The target was a DUF306 domain-containing protein from Hyphomicrobiales, or possibly a single domain of that protein. The binding site lay mostly on loops, with contributions from neighbouring strands and a helix. It combined basic and acidic side chains with glycine-containing stretches whose backbone was accessible to a partner.

Target sequence: MTKTAAALALLLSLGASSAHAAPAGKPDFLGKWTIVSSQPAPWSKPGGKPVASDLKALIGHDVTFRKDRIDAPSPLRCRKPHYEIKAYTPDLLFQGSLTDPDKQATALGYGKSMATLETGCEGAFDFHFLDNDSAMFGLNNRLYRLERKKP

Starting sequence of the 94-residue minibinder: LEDLVKLLEKFLENPDVPEEVKEEIKKTLEELAEVAEEGKKKGKSLKDVLKEQHDVIRRLAQAVEDNEDVPDEIYDEFNERAREFREDLREVIA

Computed backbone of the complex, before any changes:
Amino acid sequence: MTKTAAALALLLSLGASSAHAAPAGKPDFLGKWTIVSSQPAPWSKPGGKPVASDLKALIGHDVTFRKDRIDAPSPLRCRKPHYEIKAYTPDLLFQGSLTDPDKQATALGYGKSMATLETGCEGAFDFHFLDNDSAMFGLNNRLYRLERKKP
Amino acid sequence: LEDLVKLLEKFLENPDVPEEVKEEIKKTLEELAEVAEEGKKKGKSLKDVLKEQHDVIRRLAQAVEDNEDVPDEIYDEFNERAREFREDLREVIA
Repeated sequence: MTKTAAALALLLSLGASSAHAAPAGKPDFLGKWTIVSSQPAPWSKPGGKPVASDLKALIGHDVTFRKDRIDAPSPLRCRKPHYEIKAYTPDLLFQGSLTDPDKQATALGYGKSMATLETGCEGAFDFHFLDNDSAMFGLNNRLYRLERKKP
Repeated sequence: LEDLVKLLEKFLENPDVPEEVKEEIKKTLEELAEVAEEGKKKGKSLKDVLKEQHDVIRRLAQAVEDNEDVPDEIYDEFNERAREFREDLREVIA
């Protein structure tokens, strides 16, 4: 009985560590994604209003990362990306905008290290992966969620 | 940032840069100066000033991206210099 309880605790610990390490690697980001939702950023003031044109232009639209371009709505499109995956700590998320980074990153579902896509497209944003199939970017005091579009 | 501003001033004199983009460059240079001046008056940190200036640069980058008449050389020079500014900003944040 005691040996079985210790094995279960060890397995849970190993599983959690392994899962977080895998998403922190190099996600296969190429392909089609959809901007599915947004939320107020943790640094936004209560009662702030979203920019209506951003919501209309972004929610429900696709972002396609190709080797040689990004097909996306205007603030995200790019004709000459230079992709790089880097590991970000919470204080680097969203251009350093989190006011309580560790707590706020955890509340968003992040860990201590997040795989982040830098596109090399200076009109666009960094994409911070939650896992291989979901990511977020920030715009105008809102966070937008991308989800990989199923074939 | 200073290298990016010098490049933008050169673009204003370059006949290959579309007039619409030159108008956005002029607005960008004014906004960059306004952000710096306001930040000094309000005692903002270097990090906060640079983050605001990066937002101004990002909007110019969107205008450059959306104008198909921008020659590849101009596009490449602008984005290379803007990327260098963003990398410097990341080091200030870290």

The binder faced the target mainly with its third and fourth helices and the loop between them. All structures and effects on binding described here were computed, and none was measured. Each design was made from, and compared with, the best design up to that point, termed the reference.

## Design 1: position 65

With glutamate 65 changed to valine, the design was expected to be a weaker binder than the starting sequence. From the third helix, Glu65 had lain against the target's Arg77, Cys78 and Arg79 and hydrogen-bonded to the backbone of Arg79. Valine touched the target's Arg77 and Glu122 but could not make that bond. New hydrogen bonds elsewhere evidently did not compensate, suggesting that this basic loop was better served by a longer, acidic side chain.

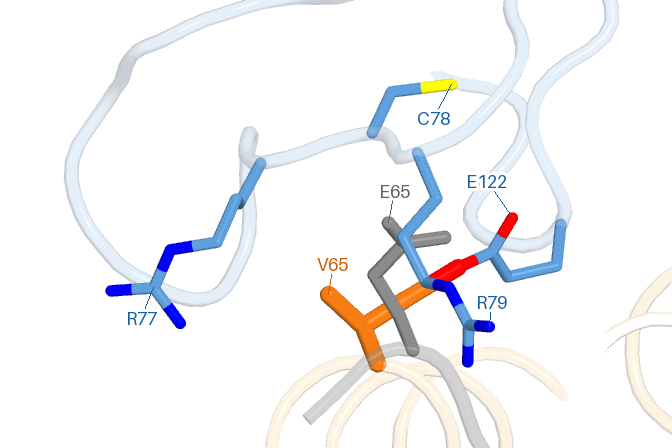
Glutamate 65 to valine near the target's Arg77, Cys78, Arg79 and Glu122, with the old side chain in gray, the new one in orange and target residues in blue. These views use one predicted model apiece and draw its polar contacts as dashes; the text counts only contacts that most of the models share.

## Design 2: positions 24, 27 and 88

Three substitutions, glutamate 24 to aspartate, lysine 27 to glutamate and aspartate 88 to glutamate, gave what was expected to be a stronger binder. Positions 24 and 27 lay in the second helix and position 88 in the fourth, and none made persistent contact with the target before or after. The contacts therefore did not explain the gain, nor could it be assigned to one substitution. All three were carried forward in the new reference.

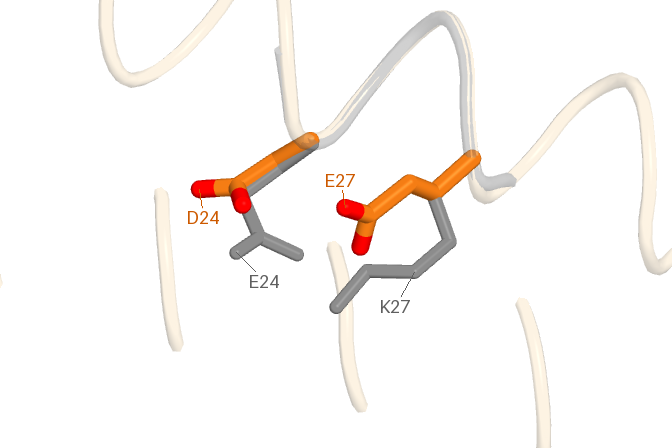
Glutamate 24 to aspartate and lysine 27 to glutamate, with the old binder laid onto the new pose and no target residue near enough to be drawn.

## Design 3: positions 55, 68 and 83

Changing aspartate 55 to leucine, glutamate 68 to aspartate and arginine 83 to lysine was expected to weaken binding. Position 55, in the third helix, stayed clear of the target. In the loop, Glu68 had only grazed the target's Arg79, whereas aspartate formed a salt bridge with its Arg77. In the fourth helix, Arg83 had hydrogen-bonded to the backbone of the target's Gly120 and paired with its Glu122. Lysine still rested against Glu122 but paired with the target's Glu84 instead. This design alone could not show which change was costly, and it was set aside.

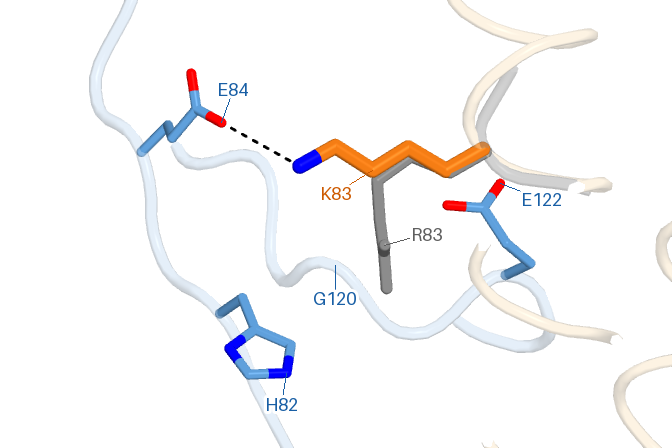
Arginine 83 to lysine, shown with the target's His82, Glu84, Gly120 and Glu122.

## Design 4: position 83

On its own, arginine 83 to lysine was expected to leave binding about unchanged. Lysine gave up the contacts with the target's Gly120 and Glu122 and again formed a salt bridge with its Glu84, while the binder's Asn79 settled against Glu122. With acidic partners on either side, this position apparently accommodated either basic residue. The loss in design 3 thus probably involved the other two substitutions, alone or combined with this one. The reference kept arginine.

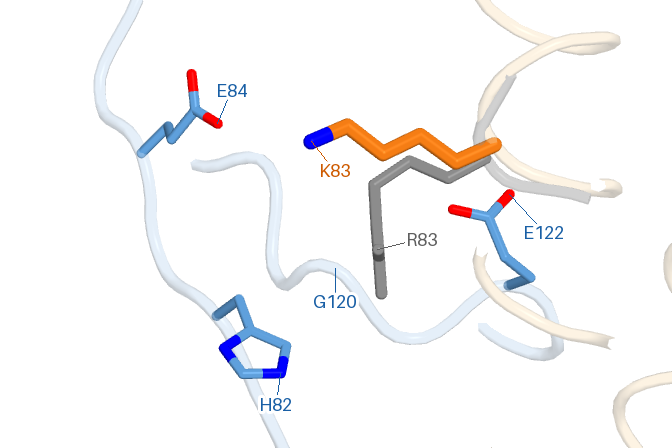
Arginine 83 to lysine as a single substitution, among the target's His82, Glu84, Gly120 and Glu122.

## Design 5: position 65

The substitution of glutamate 65 to lysine produced a design expected to be a far weaker binder. Lysine left the target's Arg77, Cys78 and Arg79, lying instead against its Pro75 and Glu122 and hydrogen-bonding to the Pro75 backbone. The binder's Arg86 also lost its salt bridge to the target's Glu122. Like valine, lysine lacked a side-chain acceptor for the backbone of the target's Arg79, and placing a positive charge by an arginine-rich loop plausibly added to the penalty. Glutamate was retained.

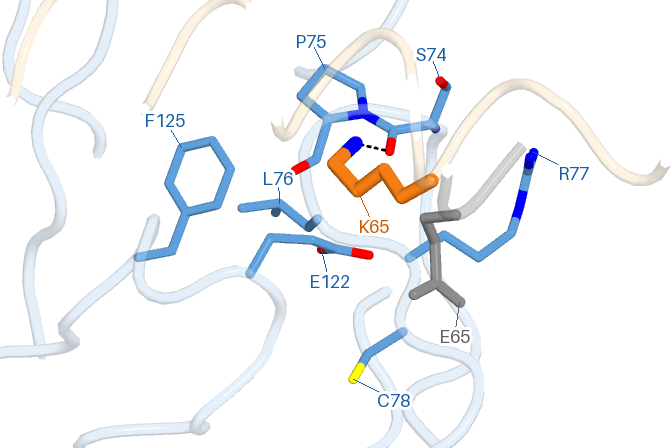
Glutamate 65 to lysine, with target residues including Pro75, Arg77, Cys78 and Glu122.

## Design 6: positions 54, 79 and 88

Histidine 54 to asparagine, asparagine 79 to glutamine and glutamate 88 to aspartate together made no appreciable difference to expected binding. Asn54, in the third helix, brushed the target's Gln95, where histidine had made no lasting contact, and position 88 remained uninvolved. In the fourth helix, Gln79 preserved the hydrogen bond from Asn79 to the backbone of the target's Glu122, as suited another amide. Additional salt bridges elsewhere brought no net predicted benefit, and the reference stood.

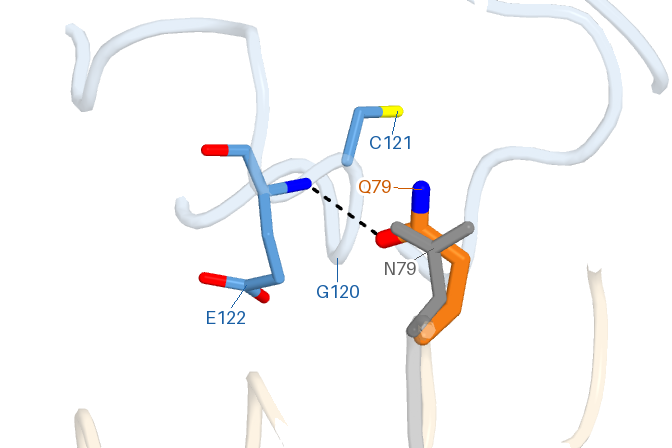
Asparagine 79 to glutamine beside the target's Gly120, Cys121 and Glu122.

## Design 7: position 62

A design carrying glutamine 62 to arginine was expected to bind about as well as the reference. Glutamine, in the third helix, had rested on the target's Pro75 and Gly123, and arginine kept only the Pro75 contact. Its charge found no partner, consistent with a spot that offered mainly nonpolar contact. The substitution was not adopted.

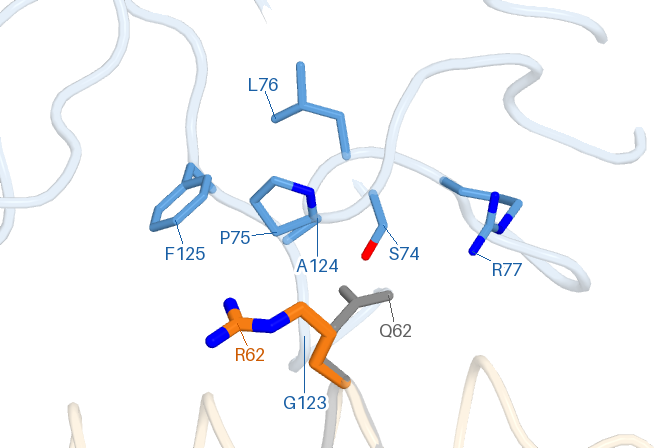
Glutamine 62 to arginine, with target residues including Ser74, Pro75, Arg77 and Gly123.

## Design 8: positions 51, 79 and 82

A far weaker binder was expected from the combination of lysine 51 to isoleucine, asparagine 79 to threonine and alanine 82 to arginine. In the third helix, isoleucine still touched the target's Gly96 but could not reproduce the lysine's hydrogen bond to its backbone. Threonine likewise lost the bond to the backbone of the target's Glu122, which both amides had reached. Arg82 lay against Glu122 as alanine had, without forming a salt bridge, while the binder's Arg83 and Arg86 lost contacts with that residue. Crowding and the lost backbone bonds were both plausible causes, but could not be separated. None of the three was kept.

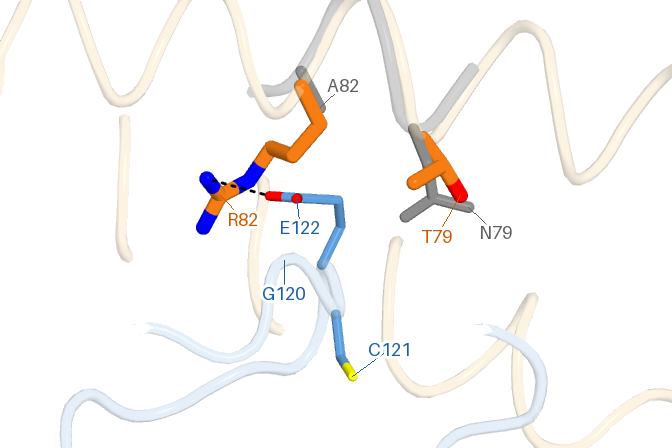
Alanine 82 to arginine and asparagine 79 to threonine, near the target's Gly120, Cys121 and Glu122.

## Design 9: positions 65, 83 and 86

When glutamate 65 to alanine was combined with arginine 83 to glutamine and arginine 86 to glutamate, expected binding fell sharply. The complex could not be modelled reliably, so only the former contacts could be interpreted. Alanine removed the side chain that had engaged the target's basic loop, and glutamine removed a charge paired with the target's Glu122. In the fourth helix, Arg86 had formed salt bridges with the target's Glu122 and Asp126, which glutamate would probably repel. Charge complementarity was presumably lost on both sides of the site, and the design was discarded.

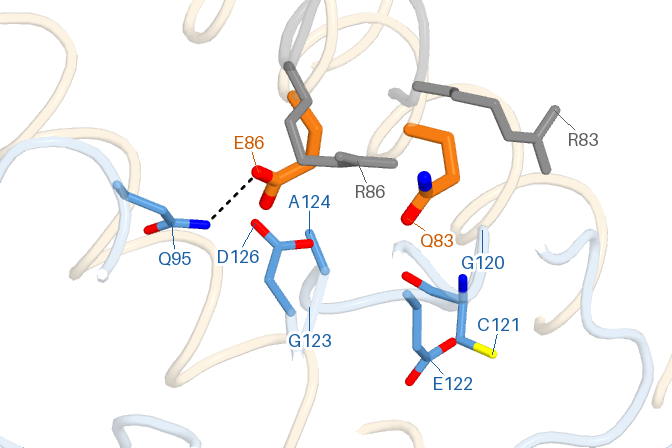
Arginine 86 to glutamate and arginine 83 to glutamine, with target residues including Gly120, Glu122 and Asp126.

## Design 10: positions 58, 62 and 86

The design with arginine 58 to threonine, glutamine 62 to valine and arginine 86 to histidine was expected to be a stronger binder. In the third helix, threonine only skimmed the target's Glu122 and Gly123, whereas arginine had lain across Gly123 and Phe125. Valine maintained contact with the target's Pro75 and Gly123 using a compact, nonpolar side chain. His86 exchanged the arginine's salt bridges for a hydrogen bond and close packing with the target's Glu122, and the binder's Arg90 now paired with the target's Asp126. No single substitution could yet be credited, and the set became the reference.

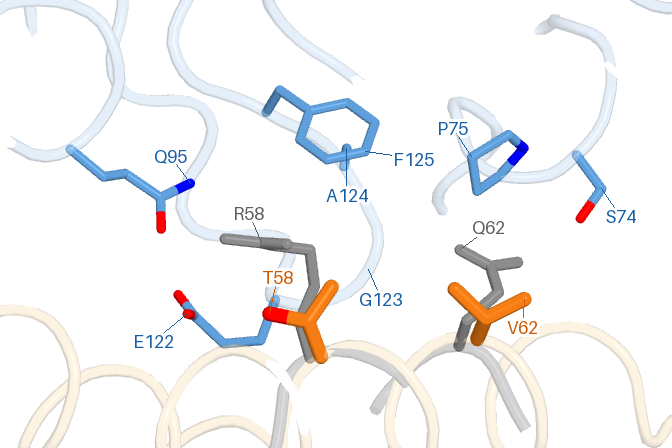
Glutamine 62 to valine and arginine 58 to threonine, with target residues including Pro75, Glu122, Gly123 and Phe125.

## Design 11: position 64

Shortening valine 64 to alanine was expected to make a weaker binder. Both residues, in the third helix, hydrogen-bonded through their backbone to the target's Arg79, so the contacts gave no explanation. Valine may have supported the binder's own packing near the loop, and it was retained.

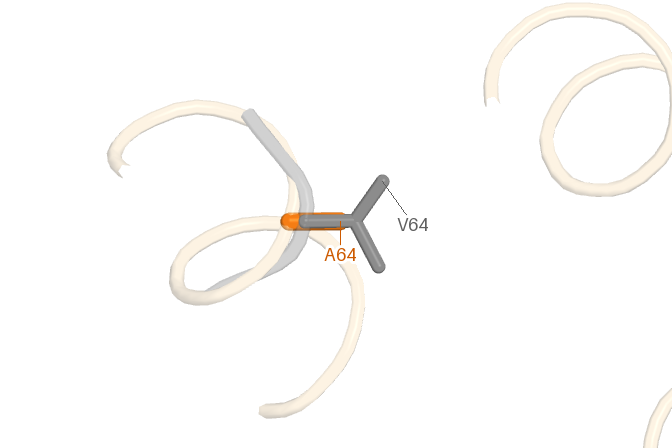
Valine 64 to alanine, with no target residue near enough to be drawn.

## Design 12: positions 55, 61 and 66

Aspartate 55 to serine, alanine 61 to leucine and aspartate 66 to leucine, all in the third helix, yielded what was expected to be a much weaker binder. No dependable binding arrangement was obtained. In the reference, Asp55 had no regular target partner, Ala61 sat against the target's Glu122, and Asp66 made a hydrogen bond to the target's Ser74 and a salt bridge to its Arg77. Leucine may have been too bulky at 61 and could not supply the polar interactions at 66, although neither effect was isolated. The reference was unchanged.

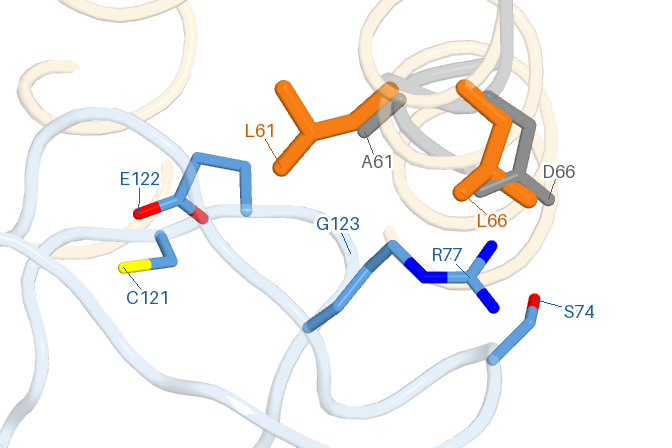
Aspartate 66 to leucine and alanine 61 to leucine, laid onto the earlier design's pose, with target residues including Ser74, Arg77 and Glu122.

## Design 13: positions 61, 62 and 75

With alanine 61 to valine, valine 62 to arginine and tyrosine 75 to phenylalanine, the binder was expected to be far weaker. Its placement on the target was too uncertain for new contacts to be assigned. Tyr75, in the fourth helix, had lain against the target's Arg79 and Lys80, and phenylalanine kept the ring but not the hydroxyl. Arginine at 62 had been tolerated in design 7, albeit in a different background. Enlargement of Ala61, shared with design 12, suggested limited room against the target's Glu122, without proving it. These substitutions were dropped.

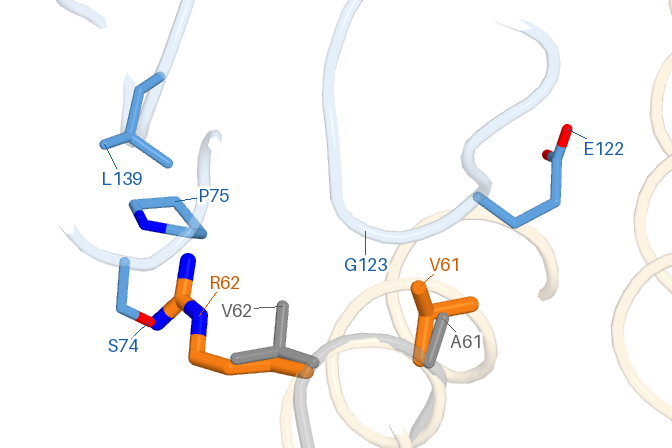
Valine 62 to arginine and alanine 61 to valine, laid onto the earlier design's pose, with target residues including Pro75, Glu122 and Gly123.

## Design 14: position 58

Changing threonine 58 to arginine gave a design expected to bind more strongly, and it became the reference. Arginine recovered the packing against the target's Gly123 and Phe125 that threonine had lacked. No salt bridge was involved, so reach and contact surface were the likely advantages. Design 10 had therefore probably improved despite its threonine, through Val62, His86 or both.

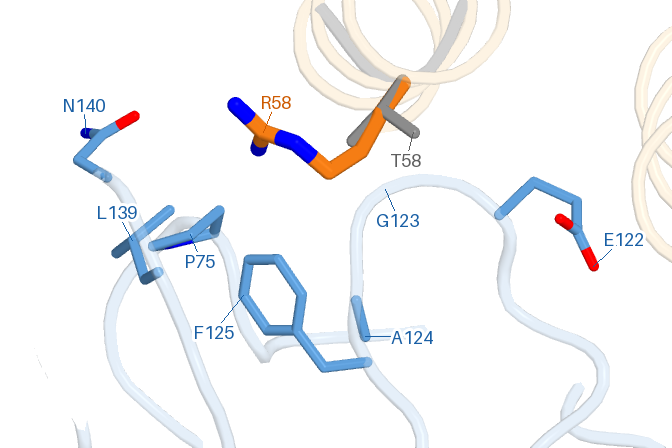
Threonine 58 to arginine, with target residues including Glu122, Gly123 and Phe125.

## Design 15: position 86

The substitution of histidine 86 to arginine was expected to result in a weaker binder. Arginine formed salt bridges with the target's Glu122 and Asp126 and a hydrogen bond to its Ala124 backbone, but lost the histidine's packing and hydrogen bond with Glu122. The added ion pairs thus did not account for the outcome. A compact ring may have fitted better, particularly as the binder's Arg90 already served the target's Asp126. Histidine was kept.

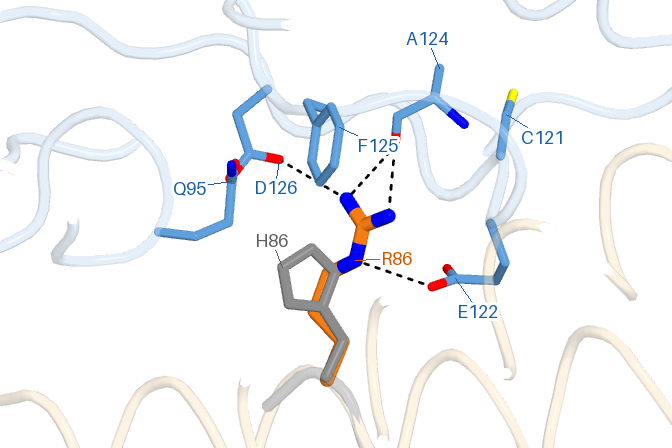
Histidine 86 to arginine, with target residues including Glu122, Ala124 and Asp126.

## The final design and the preferences of the site

Design 14 was the best overall, with a confidently modelled interface, and was expected to be a far stronger binder than the starting sequence. It carried glutamate 24 to aspartate, lysine 27 to glutamate, glutamine 62 to valine, arginine 86 to histidine and aspartate 88 to glutamate.

Final sequence: LEDLVKLLEKFLENPDVPEEVKEDIKETLEELAEVAEEGKKKGKSLKDVLKEQHDVIRRLAVAVEDNEDVPDEIYDEFNERAREFHEELREVIA

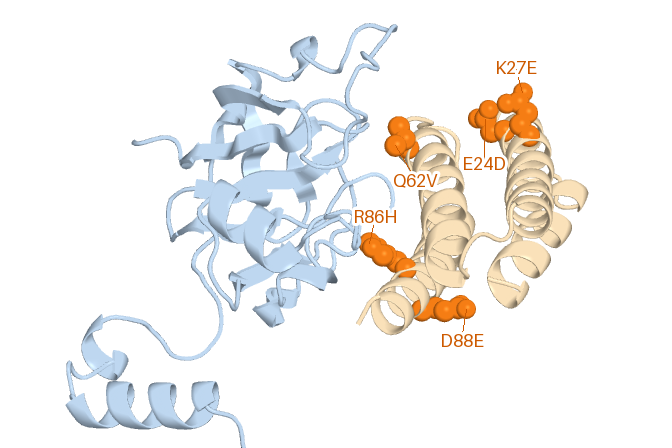
The final complex, with the target in pale blue, the binder in pale orange and side chains that differ from the start as orange spheres.

The predictions favored a binder that matched both charged regions of the site. Acidic side chains faced the basic region, with Glu65 at the target's Arg79, Asp66 at its Arg77 and Asp76 at its Lys80. Around the target's acidic Glu118, Glu122 and Asp126, the binder presented His86, Arg90 and a basic residue at 83, where arginine and lysine were comparable. Between these regions, a long side chain at 58 covered the target's Gly123 and Phe125, and Val62 met its Pro75. At the edge, the binder's Lys51 and Ile93 engaged the stretch around the target's Gly96.

Single substitutions gave the firmest support to the binder's Glu65, Arg58, Val64 and His86. Asp76, Arg90 and Ile93 were never varied, so their roles rested on modelled contacts alone. The predictions argued most clearly against a nonpolar or basic residue at 65 and against shortening 58 or 64. Combined substitutions suggested, less certainly, avoiding bulk at 61 and 82, an acid at 86, and the loss of hydrogen-bonding groups at 51, 66 and 79. Additional salt bridges did not in themselves make a design a stronger predicted binder.